# Side-chain swaps in a minibinder for a DUF664 protein

The target is a DUF664 domain-containing protein from Bacteroidota.

Target sequence: MNEIEKSSRRSFIGKTLALTSTLALTSLAFKPSERDNTIEEGLFMIGPRKGYTPLIGTLVSMLENMTSQVKQTIRDFTVEELDYQFDENANTIGALILHITSSEKFHQIGTLENRPLNEEELKFWYPARNLSDPSSKTIKGNEIEYYLKIMDAVRKDSLAGLKEKDDTWLLSLDEFVSTSEVPINKFWRWFHACEHMSNHNGQIKFLKSRLPLNKKD

Starting binder sequence: MRPILVMLINMNFRLGERIEAVEDAMDYDEDDEDLKKTYKRLKKMLAEIREAIEEVEEELEEEEEED

All structures and binding outcomes here are computed predictions, and none has been tested by experiment.

## R2S and E20D

The starting binder is the first template, the best design so far against which a mutant is judged. Its R2 lies in a loop with no lasting target contact, while E20, in helix 1, hydrogen-bonds to target H192. After R2S and E20D, is the binder predicted to bind more or less avidly?

Result: Apparently neither; binding looks about the same, and the template stays.

S2 makes no lasting contact either. The shorter D20 only grazes H192, while binder R18 gains a hydrogen bond to the backbone of target V177. Keeping a negative charge at position 20 may soften the loss.

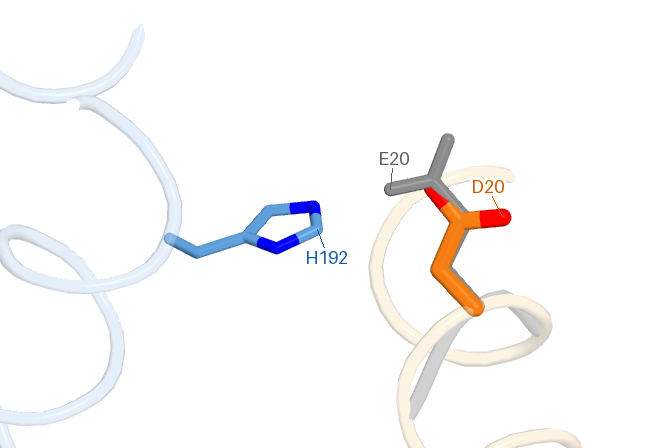
E20D near target H192, with the old binder laid onto the new pose, the old side chain gray, the new one orange and the target blue. Each close-up shows one of several predicted models, with close polar atoms joined by dashes; a bond that most other predictions lack is treated as absent in the text.

## F13L and A21D

In binder helix 1, F13 packs against target F106, L122, Y126 and R129, and A21 against target I184 and W188. Would the F13L/A21D mutant be preferred over the template?

Result: No, the template is predicted to bind better and is kept.

The mutant cannot be placed reliably on the target. Leucine gives up an aromatic ring, and aspartate brings charge to a hydrophobic patch. Either swap, or both, could be responsible.

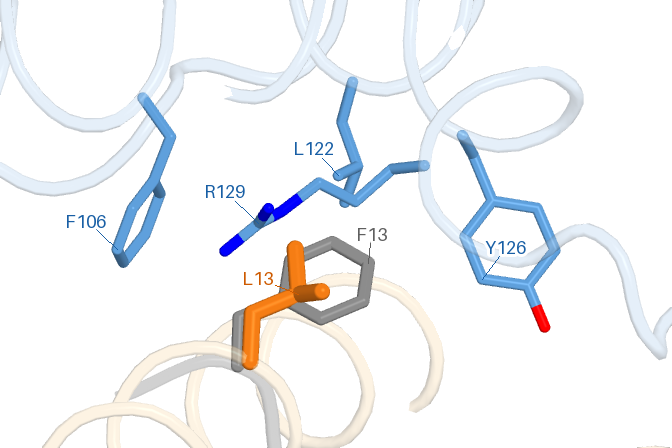
F13L among target F106, L122, Y126 and R129, with the mutant laid onto the earlier design's pose.

## E57N

Binder E57, in helix 2, sits near another negative charge, target D133. Would E57N be expected to help or hurt the interaction?

Result: Neither, really, in the prediction, so the template stands.

N57 removes the pairing of like charges but finds no stable partner. Any repulsion here was probably weak.

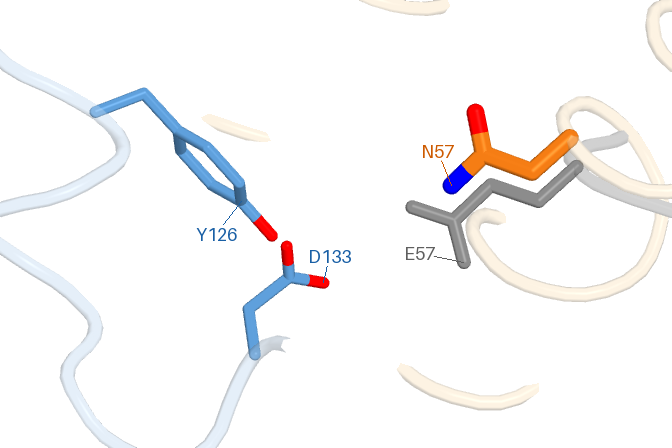
E57N with target Y126 and D133.

## V22F

Binder V22, in helix 1, just brushes target V182. After V22F, is the modeled binding more or less avid?

Result: Apparently neither; it looks unchanged, and the swap is not kept.

The new ring rests against target E181 and V182, but binder F13 loses its packing on target L122. The gain in one place may be offset by the loss in another.

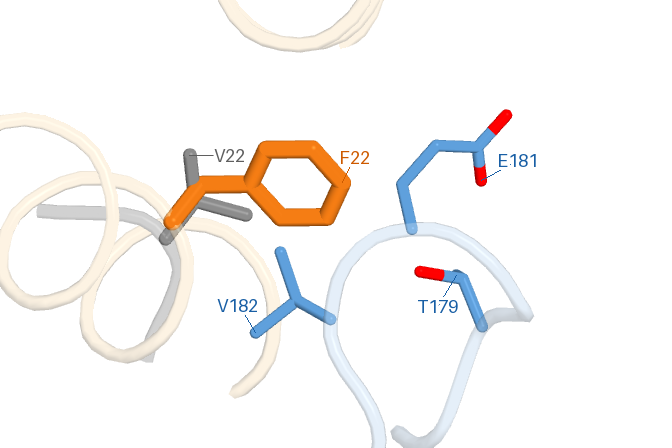
V22F beside target T179, E181 and V182.

## V6F and R18N

In binder helix 1, V6 packs against target E119 and L122. R18 lies against target V177 and T179 and hydrogen-bonds to the backbone of F176. Would the V6F/R18N mutant be preferred over the template?

Result: No, the prediction favors the template, which stays.

No dependable binding arrangement emerges. Phenylalanine may be too bulky at position 6, or asparagine too short at 18, but the paired swaps leave the cause open.

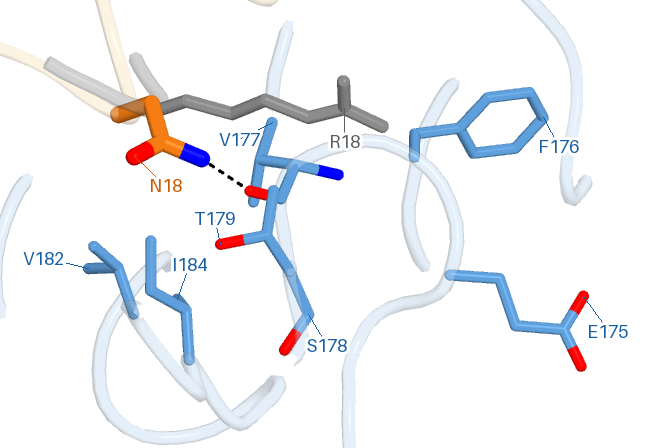
R18N with target E175, F176, V177, S178, T179, V182 and I184.

## E57H

The template still has E57 close to target D133. Would E57H help or hurt the predicted interaction?

Result: Neither, really, and E57 remains.

Like asparagine, histidine settles into no contact with the target. Two different replacements with little effect suggest that this position contributes little.

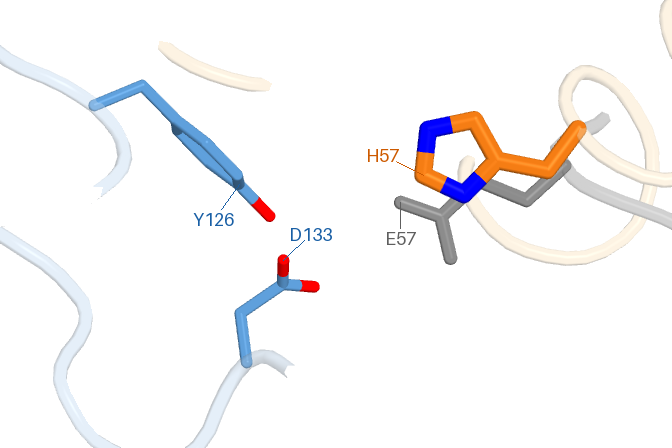
E57H with target Y126 and D133.

## R18Q

This mutant changes only binder R18, which lies along target V177 and T179 and hydrogen-bonds to the F176 backbone. After R18Q, is the binder expected to bind more or less avidly?

Result: More avidly, it seems. This mutant becomes the template.

Q18 keeps the packing on V177 and T179 but gives up the hydrogen bond, so the contacts alone do not explain the gain. Perhaps a neutral side chain that still has some reach suits this target loop better than a long, charged one.

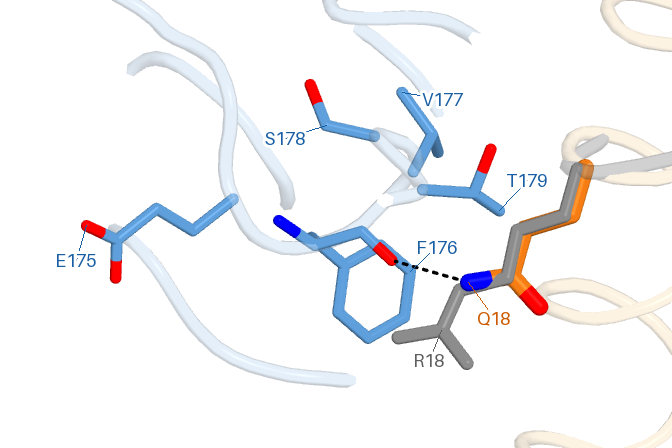
R18Q beside target E175, F176, V177, S178 and T179.

## N12D and E17F

In binder helix 1, N12 has no consistent target contact. E17 packs against target F106 and V177 and forms a salt bridge with target R129. Would the N12D/E17F mutant be preferred over the template?

Result: Yes, it is predicted to bind better, and both swaps join R18Q in the template.

F17 nestles among target F106, H107, V177, I184, W188, R189 and H192. D12 takes over the salt bridge with R129, adds a backbone hydrogen bond with it, and both packs against and hydrogen-bonds to target Y126. Binder Q18 gains a hydrogen bond to the V177 backbone, and N10 now touches target L122, although binder R50 sits near the similarly charged R129.

The swaps plausibly complement each other, with a ring filling a largely hydrophobic pocket while the acid moves to another spot within reach of R129. Neither can be credited alone.

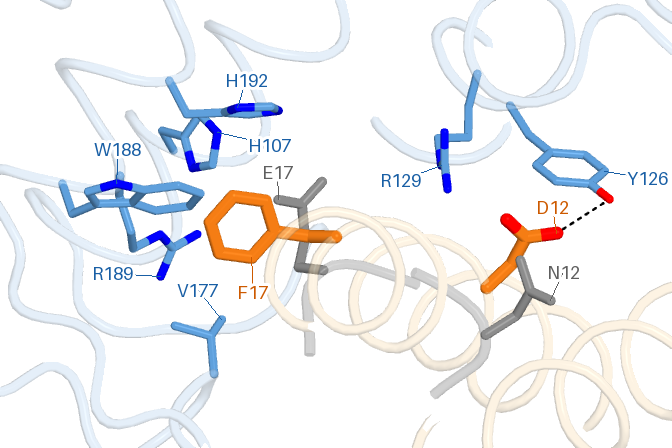
E17F and N12D with target H107, Y126, R129, V177, W188, R189 and H192.

## M1N and E20Q

Binder M1, in the opening loop, packs against target E119, L122 and K123 and makes a backbone hydrogen bond with E119. Binder E20 leans on target H192 and hydrogen-bonds to it. Would M1N and E20Q together help or hurt?

Result: Hurt, according to the prediction. Neither swap is kept.

N1 loses hold of the target, and Q20 scarcely reaches H192. Binder R2 picks up packing on E119, but N10 leaves L122, and D12 loses its packing on Y126 and its backbone bond with R129. Losing methionine's nonpolar reach or glutamate's charge could each weaken the fit.

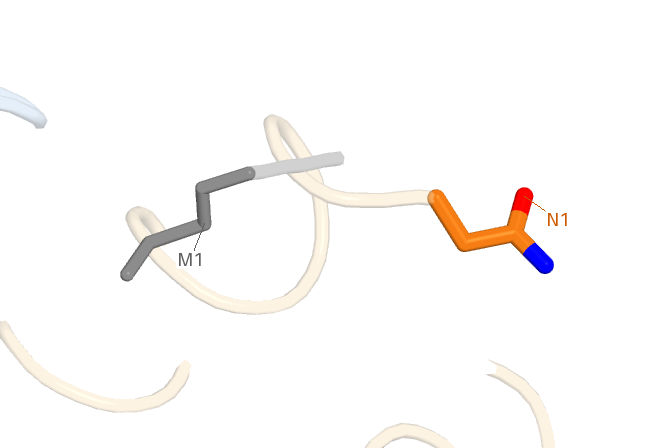
M1N, with the old binder laid onto the new pose and no target residue close enough to be drawn.

## E20A

Here binder E20, the hydrogen-bonding partner of target H192, changes alone. After E20A, is predicted binding more or less avid?

Result: Less avid, it seems, so the template keeps E20.

Alanine hardly meets H192 and cannot hydrogen-bond through its side chain. Aspartate also made little contact, yet was tolerated alongside R2S in the starting binder. The acidic group may therefore matter more than the exact contact.

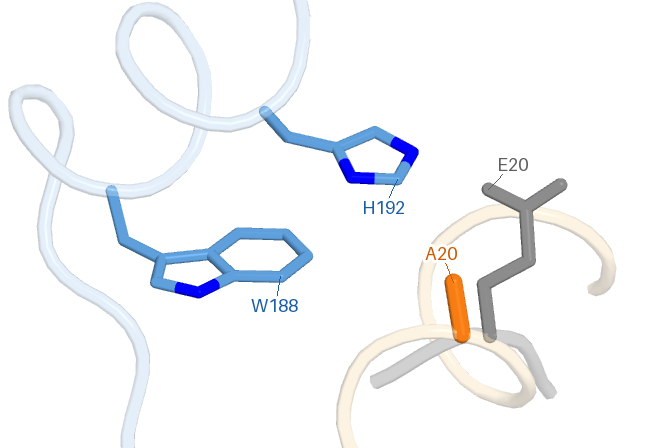
E20A near target W188 and H192.

## D12S and F13Y

Binder D12 engages target Y126 and R129 through hydrogen bonds, packing and a salt bridge. Binder F13 rests among target F106, L117, L122, W125 and R129. Would the D12S/F13Y mutant be preferred over the template?

Result: No; neither is predicted to bind better, and the template stays.

S12 has no lasting contact. Y13 keeps most of the ring's packing, leaving W125 but touching and hydrogen-bonding to target N130. Binder M1, N10 and E20 lose packing on target K123, L122 and H192, respectively. Tyrosine's new bond may offset these losses, or D12 may matter less than its contacts suggest.

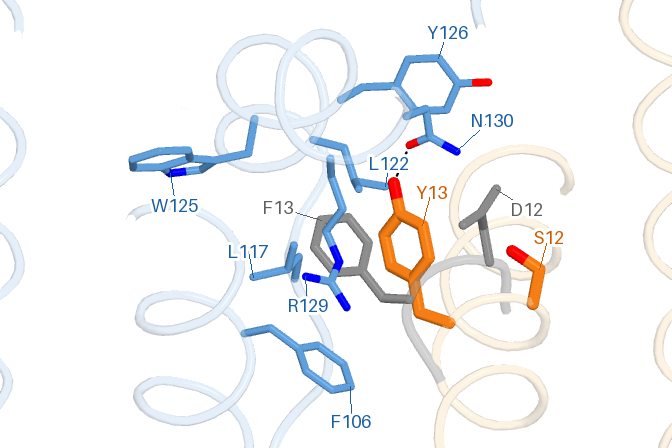
F13Y and D12S with target F106, L117, L122, W125, Y126, R129 and N130.

## L35P

Binder L35, in helix 2, packs against target E181. Would L35P help or hurt the modeled interaction?

Result: Hurt, so leucine is retained.

P35 no longer holds that contact. Proline also lacks the backbone NH used in helical hydrogen bonding, so a disturbed helix may add to the cost.

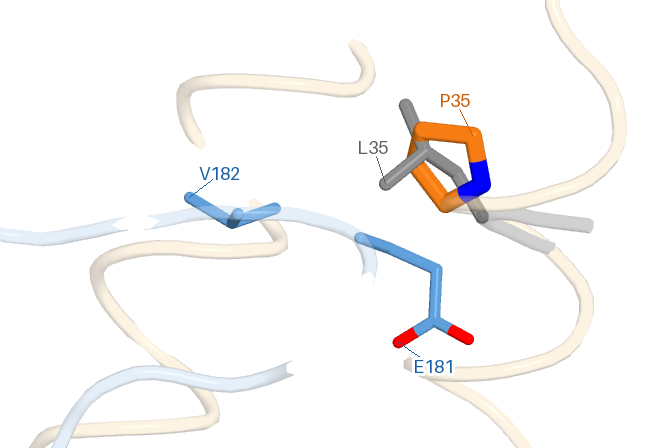
L35P near target E181 and V182.

## D12E

Binder D12 is paired with target Y126 and R129, and glutamate is the same kind of acid with an extra methylene. After D12E, is the binder predicted to bind more or less avidly?

Result: Less avidly, it seems. D12 stays.

E12 hydrogen-bonds to target N130 and abandons Y126 and R129. Binder R50 loses its hydrogen bond to N130, while F13 and E20 lose packing on target L117 and H192. Since serine was tolerated alongside F13Y, the trouble may be a longer side chain unsettling its neighbors, beyond the lost salt bridge.

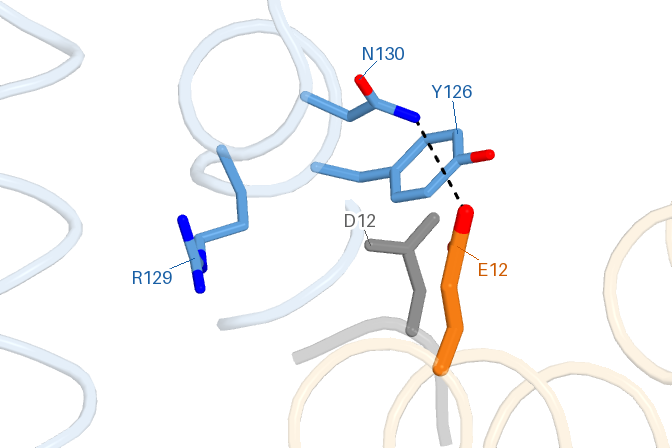
D12E with target Y126, R129 and N130.

## I9L

Binder I9, in helix 1, packs against target L122 and Y126. Would the I9L mutant be preferred over the template?

Result: Yes, it is predicted to bind better and becomes the template.

L9 touches the same residues. Elsewhere, binder I53 comes away from Y126, and binder E54 no longer sits near the negative target D133. These contacts give no clear explanation, though leucine's different branching may fit the surface better, and it generally favors helices more than isoleucine does.

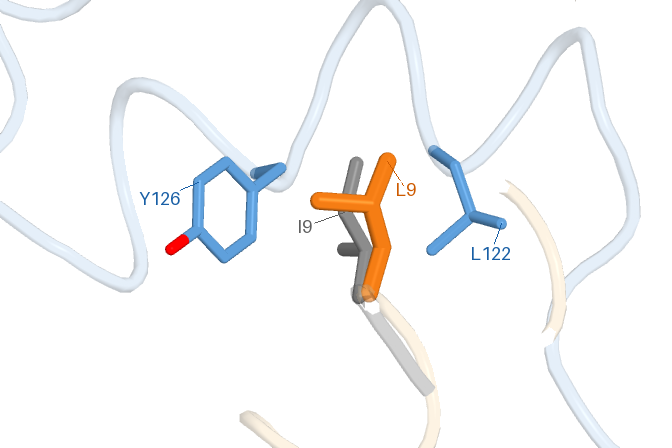
I9L against target L122 and Y126.

## F13R

Binder F13 is surrounded by target F106, L117, L122, W125, Y126 and R129. Would F13R help or hurt the interaction?

Result: Hurt, and by a large predicted margin. The template is kept.

R13 packs only against F106 and R129, placing its positive charge next to that of R129. Binder N10 loses packing on L117, and F17 on target W188 and R189. New contacts from binder V6 to target E119 and Q18 to target T179 evidently do not compensate. Lost aromatic packing and charge repulsion are the likely causes.

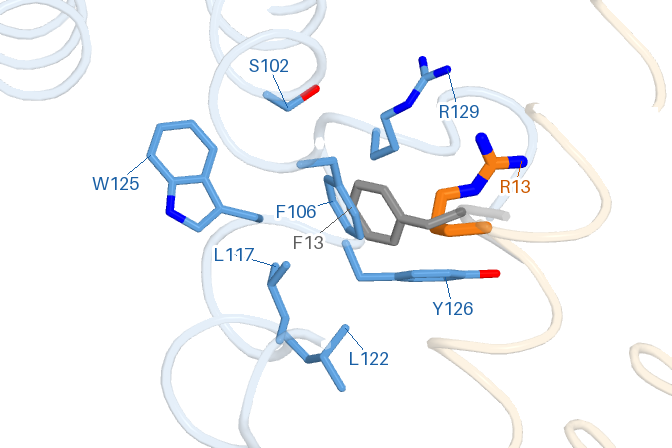
F13R among target S102, F106, L117, L122, W125, Y126 and R129.

## The resulting binder

The best design carries I9L, N12D, E17F and R18Q. It is predicted to bind far better than the starting binder, with a confidently modeled interface.

Final binder sequence: MRPILVMLLNMDFRLGFQIEAVEDAMDYDEDDEDLKKTYKRLKKMLAEIREAIEEVEEELEEEEEED

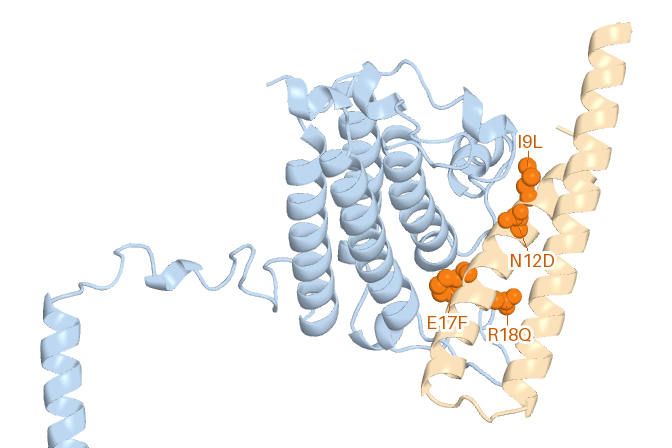
The whole final complex, with the target pale blue, the binder pale orange and the side chains that differ from the start as orange spheres.

## What the predictions favor against this target

Binder helix 1 carries most of the interface. The predictions favor an aromatic ring at position 13, against target F106, L122 and their neighbors, and leucine at 9, against L122 and Y126. They also favor phenylalanine at 17, in the pocket around target V177 and W188, together with aspartate at 12, facing Y126 and R129.

Glutamine is preferred over arginine at binder position 18, beside the target's V177 loop, and an acid at 20, near target H192. Binder L35 is worth keeping against target E181. M1, V6 and A21 also pack on the target, but were changed only in paired swaps, so their individual value is uncertain.

Above all, the predictions argue against arginine at binder position 13. They also disfavor glutamate at 12, alanine at 20 and proline at 35. Adding bulk at 22 or removing the charge at 57 brings no predicted benefit.